Target, the gliding motility lipoprotein GldH from Bacteroides: MISKLRNSIIITLSTLFLFSCENGSVYHSFKHVNPKGWSKHDTLSFEIGLKETAYRYNIRAQIRNLSSYAYQDLYLCIKSNIPDSTIWQTDTIKFQLINKEGEIIGKGWGDLYELSVPYRENILVKPGKYTIKISHEMKDNYLKGINDVGIKVE

Starting design, a minibinder of 81 residues: MEFMIKIDDFEKQEDGSFTFDFFVAYKDENGAYKFEYVSAEAKLNDDDTIDFYPLENKEVAKLFEDELKKEAKEFIKKYEQ

The two are predicted to dock like this:
């Protein structure tokens, strides 16, 4: 009987749905940090050029973390001059990376998980160049387990 | 081979070419997960062919060349619409 061979064919159909999402944004960038120790003083800088007409945007902050990340939450300090390039604002954003059941929240591939959270929603922004700066606000001088930090404008 | 490729950054140049930063995740022949960063320049030609020039991490770029070219081509076509 050939019943053992029928089950191996079914597995190949599920791989096609992992590759959509990035093509709809006007800006996206991930910057790599050292997952063995992201320095508290290492500030990532994102330079965002927006086109010729004022438009409403959603801005998301993104994290790729390893399963070795030691905390449930990640606090980021975000400094930005969007939507007014002459005015700088500082915000603290919390990522919940592990839920109260101990499960990693992000979408996983092997040991790596990706999570996206809102930073700004439906904001009107004039054409121009803007900057978003990100550092971590954890108590560690060198934070382990963070692989990449990203910004997406859509 | 199990893999996932994402464009992590892009920039359109004045000459119409693109620079891409790719995130490449794959499971190697020993079952170990690898996370690699590849950069390349790409240009979509009028005849629907794509020129592709790896800039960084050329060994991984060669390993996934067909997949990276496909990803770049699909991105450029959507961007240029």
């Amino acid at each position: 009987m050939i019943s053992k061979l029928r089950n191996s064919i079914i597995i190949t159909l599920s791989t096609l749905f992992l590759f959509s999402c990035e093509n709809g944004s006007v800006y996206h960038s991930f910057k790599h940090v050292n997952p063995k120790g992201w320095s508290k003083h290492d500030t990532l800088s994102f330079e965002i050029g927006l086109k010729e007409t004022a438009y409403r945007y959603n801005i998301r902050a993104q994290i790729r973390n390893l399963s070795s990340y030691a905390y449930q939450d990640l606090y980021l300090c975000i400094k930005s001059n969007i939507p007014d390039s002459t005015i700088w604002q500082t915000d603290t954003i919390k990522f919940q990376l592990i839920n109260k059941e101990g499960e990693i929240i992000g979408k996983g591939w092997g040991d790596l998980y990706e999570l996206s959270v809102p930073y700004r929603e439906n904001i009107l922004v004039k054409p121009g160049k803007y900057t978003i700066k990100i550092s971590h606000e954890m108590k560690d001088n060198y934070l382990k387990g963070i692989n990449d930090v990203g910004i997406k404008v859509e | 081979m199990e893999f996932m490729i994402k464009i992590d950054d892009f920039e359109k140049q004045e000459d119409g070419s693109f620079t891409f930063d790719f995130f490449v995740a794959y499971k190697d022949e020993n079952g170990a997960y690898k996370f690699e960063y590849v950069s390349a320049e790409a240009k979509l030609n009028d005849d629907d062919t794509i020129d592709f020039y790896p800039l960084e991490n050329k060994e991984v770029a060669k390993l996934f060349e067909d997949e990276l070219k496909k990803e770049a081509k699909e991105f450029i076509k959507k961007y240029e619409q």

The site lay mainly on the target's strands. In the binder's first strand, D8 made a backbone hydrogen bond with target F30 and a salt bridge with target R64, while K6 paired with target E114. Binder F23, A25, Y33 and F35, from the second and third strands, covered a patch around target W109 and L112, and binder Y37 reached target H32, N147 and D148.

All structures and effects on binding described here were computed, and none was measured. Each design added substitutions to the best binder so far, the incumbent, and was compared with it.

The binder carrying D8P+F10M was predicted to underperform the starting design by a wide margin, and it had no reliable pose. Binder D8 had packed on target F30 besides making its polar contacts, whereas F10 only grazed target V26 and H28. Proline lacks both a charge and a backbone NH, so it plausibly suited this strand position poorly, although F10M may have contributed.

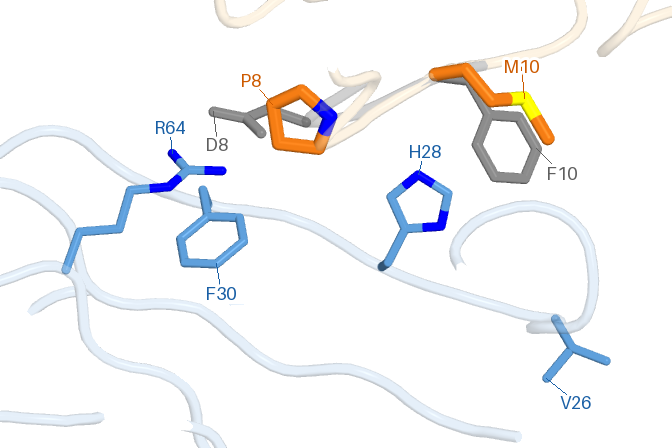
D8P+F10M laid onto the earlier pose near target V26, H28, F30 and R64, with old side chains gray, new ones orange and target residues blue. Each close-up shows one of several predicted models, with close polar atoms joined by dashes; the text counts only contacts that most of the models share.

For E2R+D8N, the computed binding verdict was worse, again without a dependable pose. Binder E2, in a loop, had rested on target W109. Asparagine keeps roughly the shape of aspartate but cannot form a salt bridge with target R64. That suggested a role for the charge at position 8, though the reversal of charge at position 2 could also have mattered.

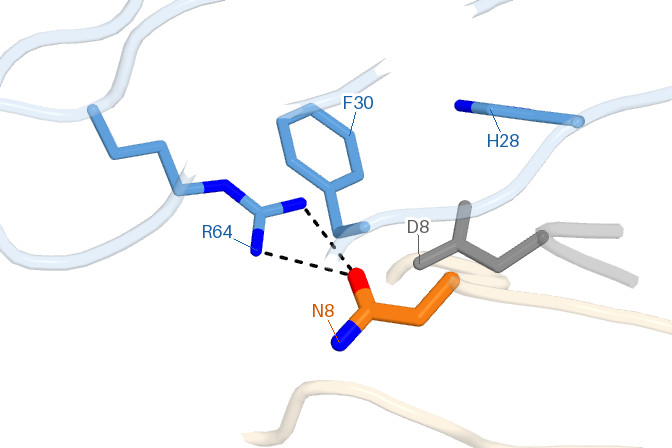
D8N with target H28, F30 and R64.

Predicted affinity for the D8M+F75Q variant fell sharply, and its placement was uncertain. Binder F75, in the helix, had made no steady target contact, so any harm from replacing it may have come through the binder's own fold. Methionine at position 8 offered no charge to complement target R64.

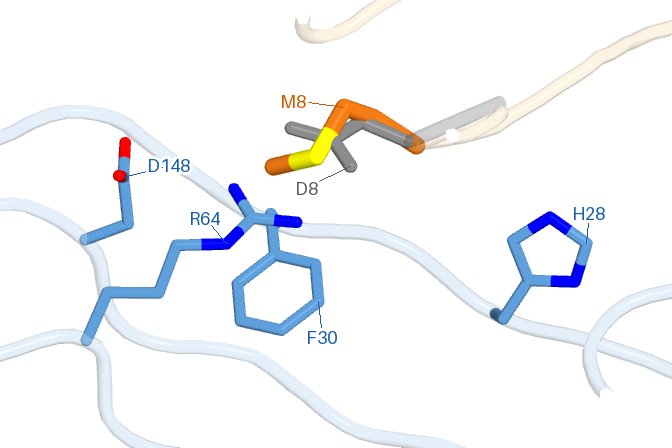
D8M laid onto the earlier pose, with target H28, F30, R64 and D148.

Should the binder carry E2H+D8R, its affinity was expected to drop steeply. No trustworthy pose emerged. Binder D8 had sat close to the like-charged target D148, a strain that arginine might have relieved. Arginine would also have faced the positive target R64, however, which probably cost more. The effect of histidine replacing binder E2 against target W109 could not be separated out.

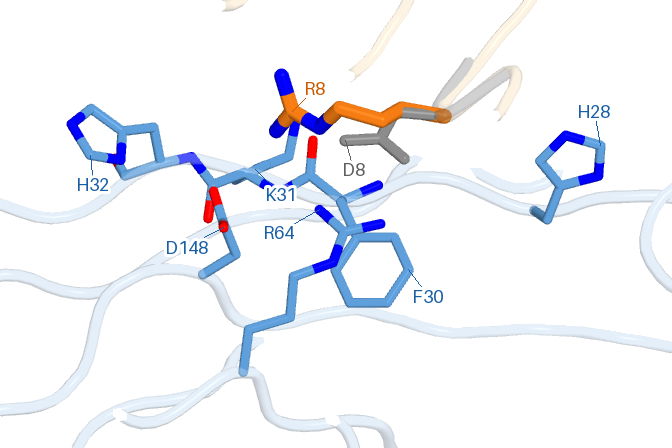
D8R laid onto the earlier pose, with target H28, F30, K31, H32, R64 and D148.

A25F+Y26I, both in the second strand, likely disfavored complex formation strongly, and the model could not place this binder with confidence. Binder A25 had packed its methyl group against target W109, which Y26 merely brushed. A phenyl ring may have been too large for the space that alanine occupied.

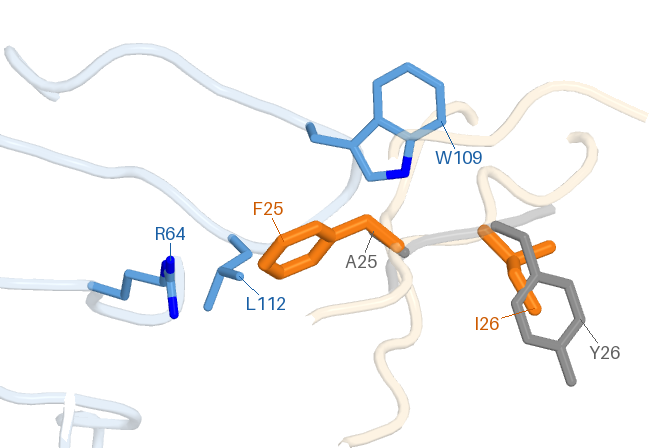
A25F+Y26I laid onto the earlier pose, with target R64, W109 and L112.

F35I+Y37F was worth a look because it was predicted to impair binding. Its pose was unresolved. In the third strand, binder F35 had packed on target L112, and Y37 had hydrogen-bonded to target H32, N147 and D148. Phenylalanine lacks the hydroxyl for such bonds, and isoleucine lacks a broad ring for packing, so either loss could have been responsible.

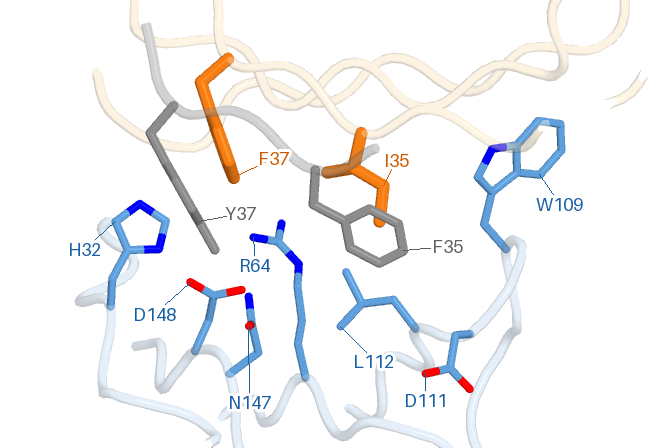
F35I+Y37F with target H32, R64, W109, D111, L112, N147 and D148.

With F35Y+E71K, the binder outperformed the incumbent in predicted binding. In a shifted pose, binder Y35 kept the packing on target L112 and added packing on target W109. It also hydrogen-bonded to target D111 and to the backbone of target W109 and D111. Position 71, in the helix, went from grazing target F19 to making no steady contact. Tyrosine was therefore the likelier source of the gain, its ring suiting the hydrophobic patch and its hydroxyl the polar rim. Both substitutions were carried forward.

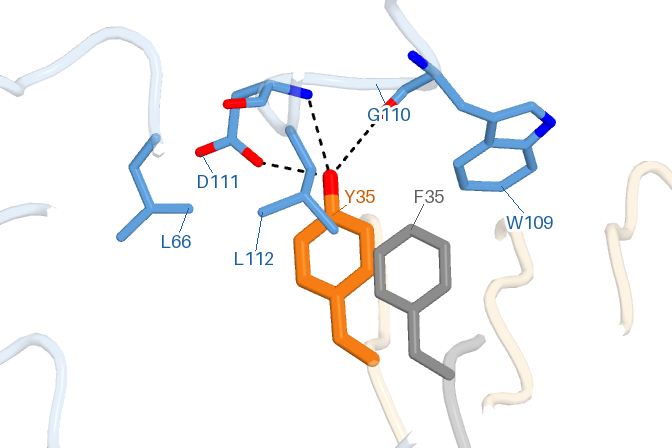
F35Y with target L66, W109, G110, D111 and L112.

The predicted verdict on D9E+F18W was improved binding. Binder E9 packed on and hydrogen-bonded to target S29, just as D9 had, and neither residue at position 18, in the second strand, touched the target steadily. The pose shifted, and binder D8 lost its backbone bond with target F30 but also its closeness to target D148. Less repulsion may have helped, but the contacts did not clearly explain the gain. This design became the incumbent.

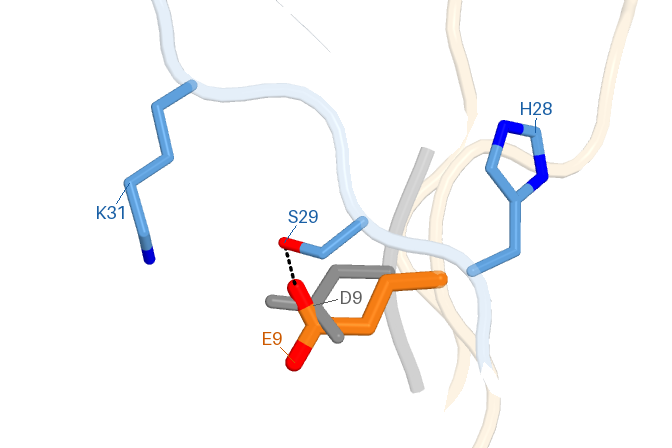
D9E with target H28, S29 and K31.

Modelled affinity for K6N+Y37E went far down. Binder K6 had formed a salt bridge with target E114, whereas N6 scarcely reached target R64. Binder E37 gave up the tyrosine's hydrogen bonds and packing and put a negative charge beside target D148. Binder Y35 also lost a hydrogen bond to target D111. Both substitutions apparently matched the target's acidic residues poorly.

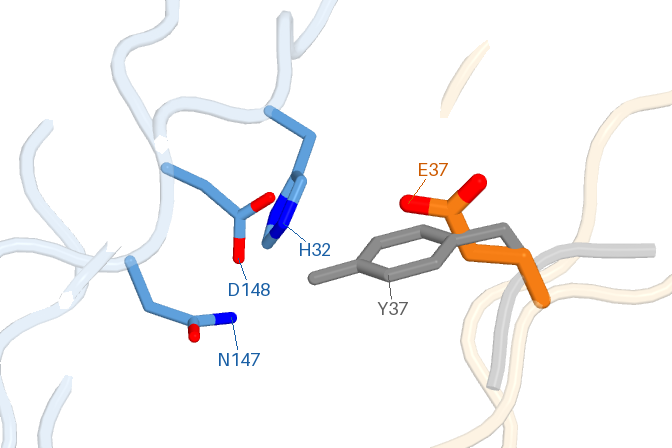
Y37E with target H32, N147 and D148.

If the binder carried E9H+Y26N, its affinity was expected to fall. Binder H9 still packed on target S29 but traded the hydrogen bond there for one to the backbone of target H28. Binder N26 grazed target W109, as the tyrosine had. Binder I7 and D8 even gained backbone bonds to target H28 and F30, respectively. The contacts left the decline unexplained, and extra hydrogen bonds were evidently no guarantee of a better prediction.

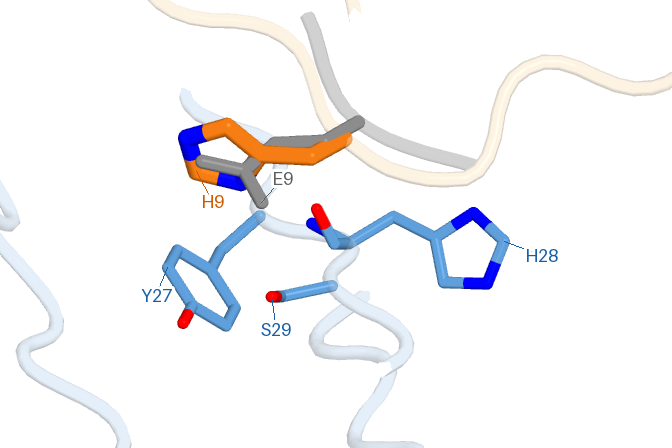
E9H with target Y27, H28 and S29.

K6L+A25F was predicted to disfavor complex formation heavily. Binder L6 packed on target W109 at the cost of the salt bridge with target E114. Binder F25 packed on target W109 and G110, while Y33 and Y35 both lost their packing on that tryptophan. The larger hydrophobic groups seemed to displace existing contacts, consistent with the earlier suspicion that position 25 had little room.

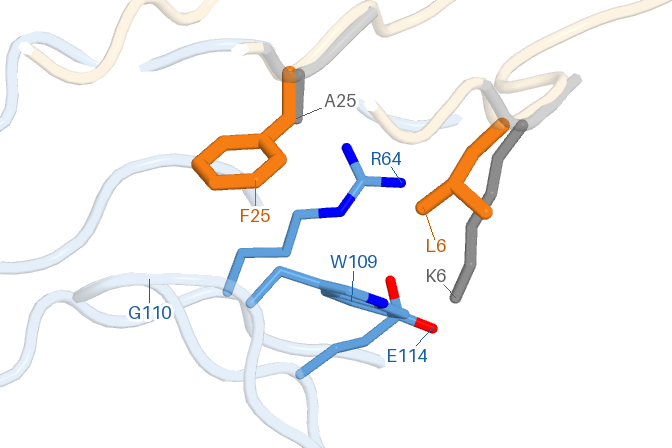
K6L+A25F with target R64, W109, G110 and E114.

E9Q+Y26V merited attention because it greatly weakened predicted binding. Binder Q9 kept the contacts with target S29 and added packing on target H28, while V26 lost the tyrosine's light touch on target W109. The pose moved: binder K6 and F23 came onto target W109, Y33 left it, and Y35 lost a hydrogen bond to target D111. The rearrangement may have caused the decline, but it could not be traced to either substitution alone.

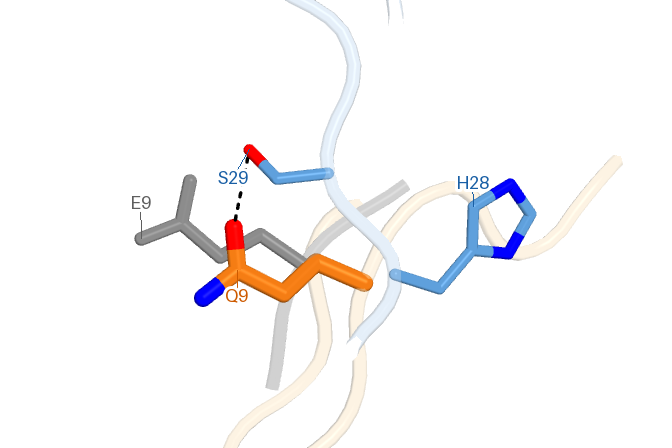
E9Q with target H28 and S29.

The design bearing D21V+K78D was computed to bind better than the incumbent. In the helix, binder K78 had only skimmed target E22, whereas D78 packed on and hydrogen-bonded to target N23, a carboxylate being a good acceptor for an asparagine amide. Binder position 21 had no steady contact before or after. The new helix contact offered the more direct explanation, though valine favors strands and may have steadied the second one. Both substitutions were kept.

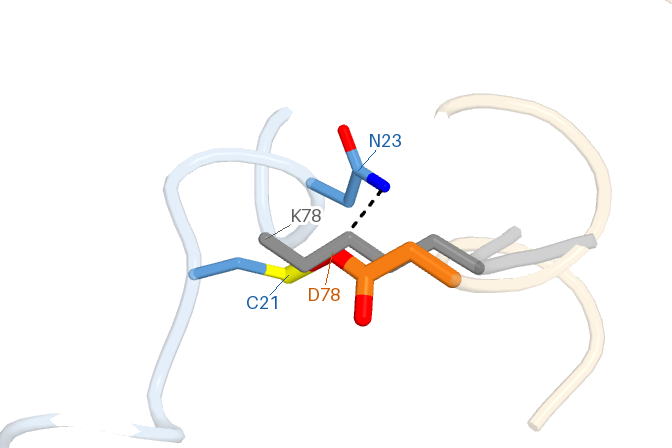
K78D with target C21 and N23.

For D8E+Y26Q, the modelled verdict was much worse binding, with no credible pose. In the incumbent, binder D8 made its backbone bond with target S29, packed on target F30 and paired with target R64. Glutamate preserved the charge but added length, which may have disturbed that fit. Removing binder Y26, despite its faint contact with target W109, might also have unsettled the binder's sheet.

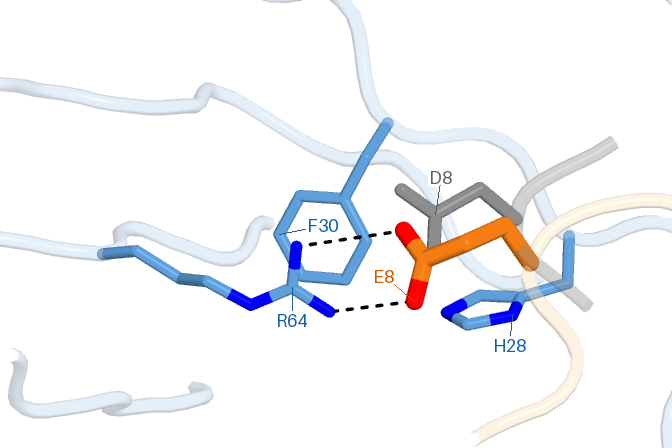
D8E with target H28, F30 and R64.

Predicted affinity for D8E+F23L dropped greatly. Binder E8 retained the salt bridge with target R64 and the packing on target F30, but its backbone bond moved from target S29 to F30 and its charge came near target D148. Binder F23 had packed on target R64 and L112, which the smaller L23 hardly reached, and Y37 lost its packing on target D148. Keeping the salt bridge was not enough, perhaps because repulsion returned as packing thinned.

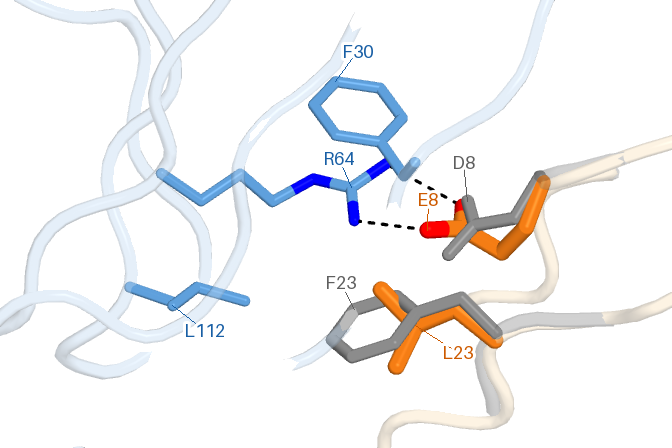
D8E+F23L with the old binder laid onto the new pose, alongside target F30, R64 and L112.

Should the binder carry F10N+D78S, its affinity was predicted to decline. By this stage binder F10 lay along target S25, V26, Y27 and H28, and D78 engaged target N23. Neither smaller replacement held a steady contact. Binder D8 switched its backbone bond from target S29 to F30 and approached target D148. Binder E9 gained a salt bridge with target K31, which apparently did not make up for these changes.

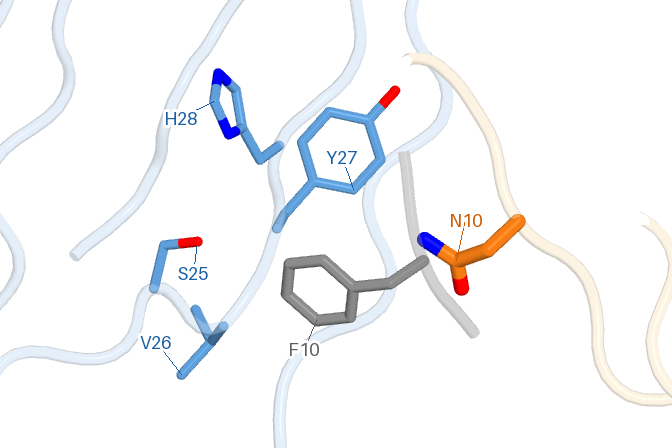
F10N with target S25, V26, Y27 and H28.

The best design overall carried F35Y+E71K, D9E+F18W and D21V+K78D. It was predicted to bind far better than the start, with a confidently modelled interface.

Final design: MEFMIKIDEFEKQEDGSWTFVFFVAYKDENGAYKYEYVSAEAKLNDDDTIDFYPLENKEVAKLFEDELKKKAKEFIKDYEQ

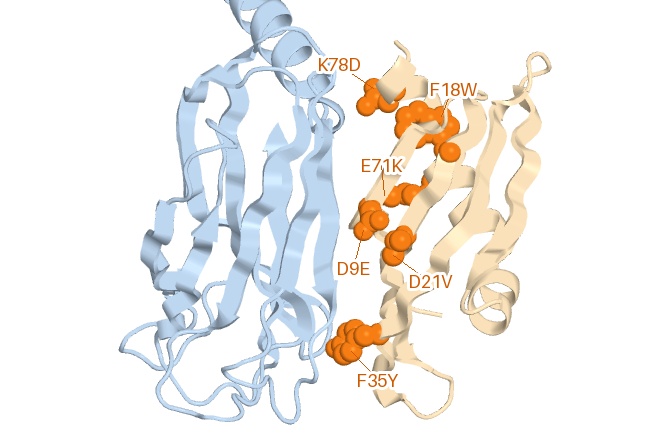
The whole final complex, with the target pale blue, the binder pale orange and side chains that differ from the start as orange spheres.

Substitutions always came in pairs, so preferences at single positions remained inferences. Along the binder's first strand, the predictions favored a positive K6 for target E114, a short acidic D8 for target R64, E9 at target S29, and an aromatic F10 along target S25 to H28. Around target W109 and L112, they favored binder M4, a small A25, and rings at F23, Y33 and Y35, the last with a hydroxyl for target D111. Binder Y37 supplied a ring and a hydroxyl at target H32, N147 and D148, while F75 packing and an acceptor at D78 tied the helix to target N23.

The predictions argued against bulk at binder position 25, shrinking the interface rings, giving up the charge at position 6, and bringing acids close to target D148. Every design that replaced binder D8 or Y26 also fared worse, even though Y26 had little contact with the target, so the predictions favored leaving both in place.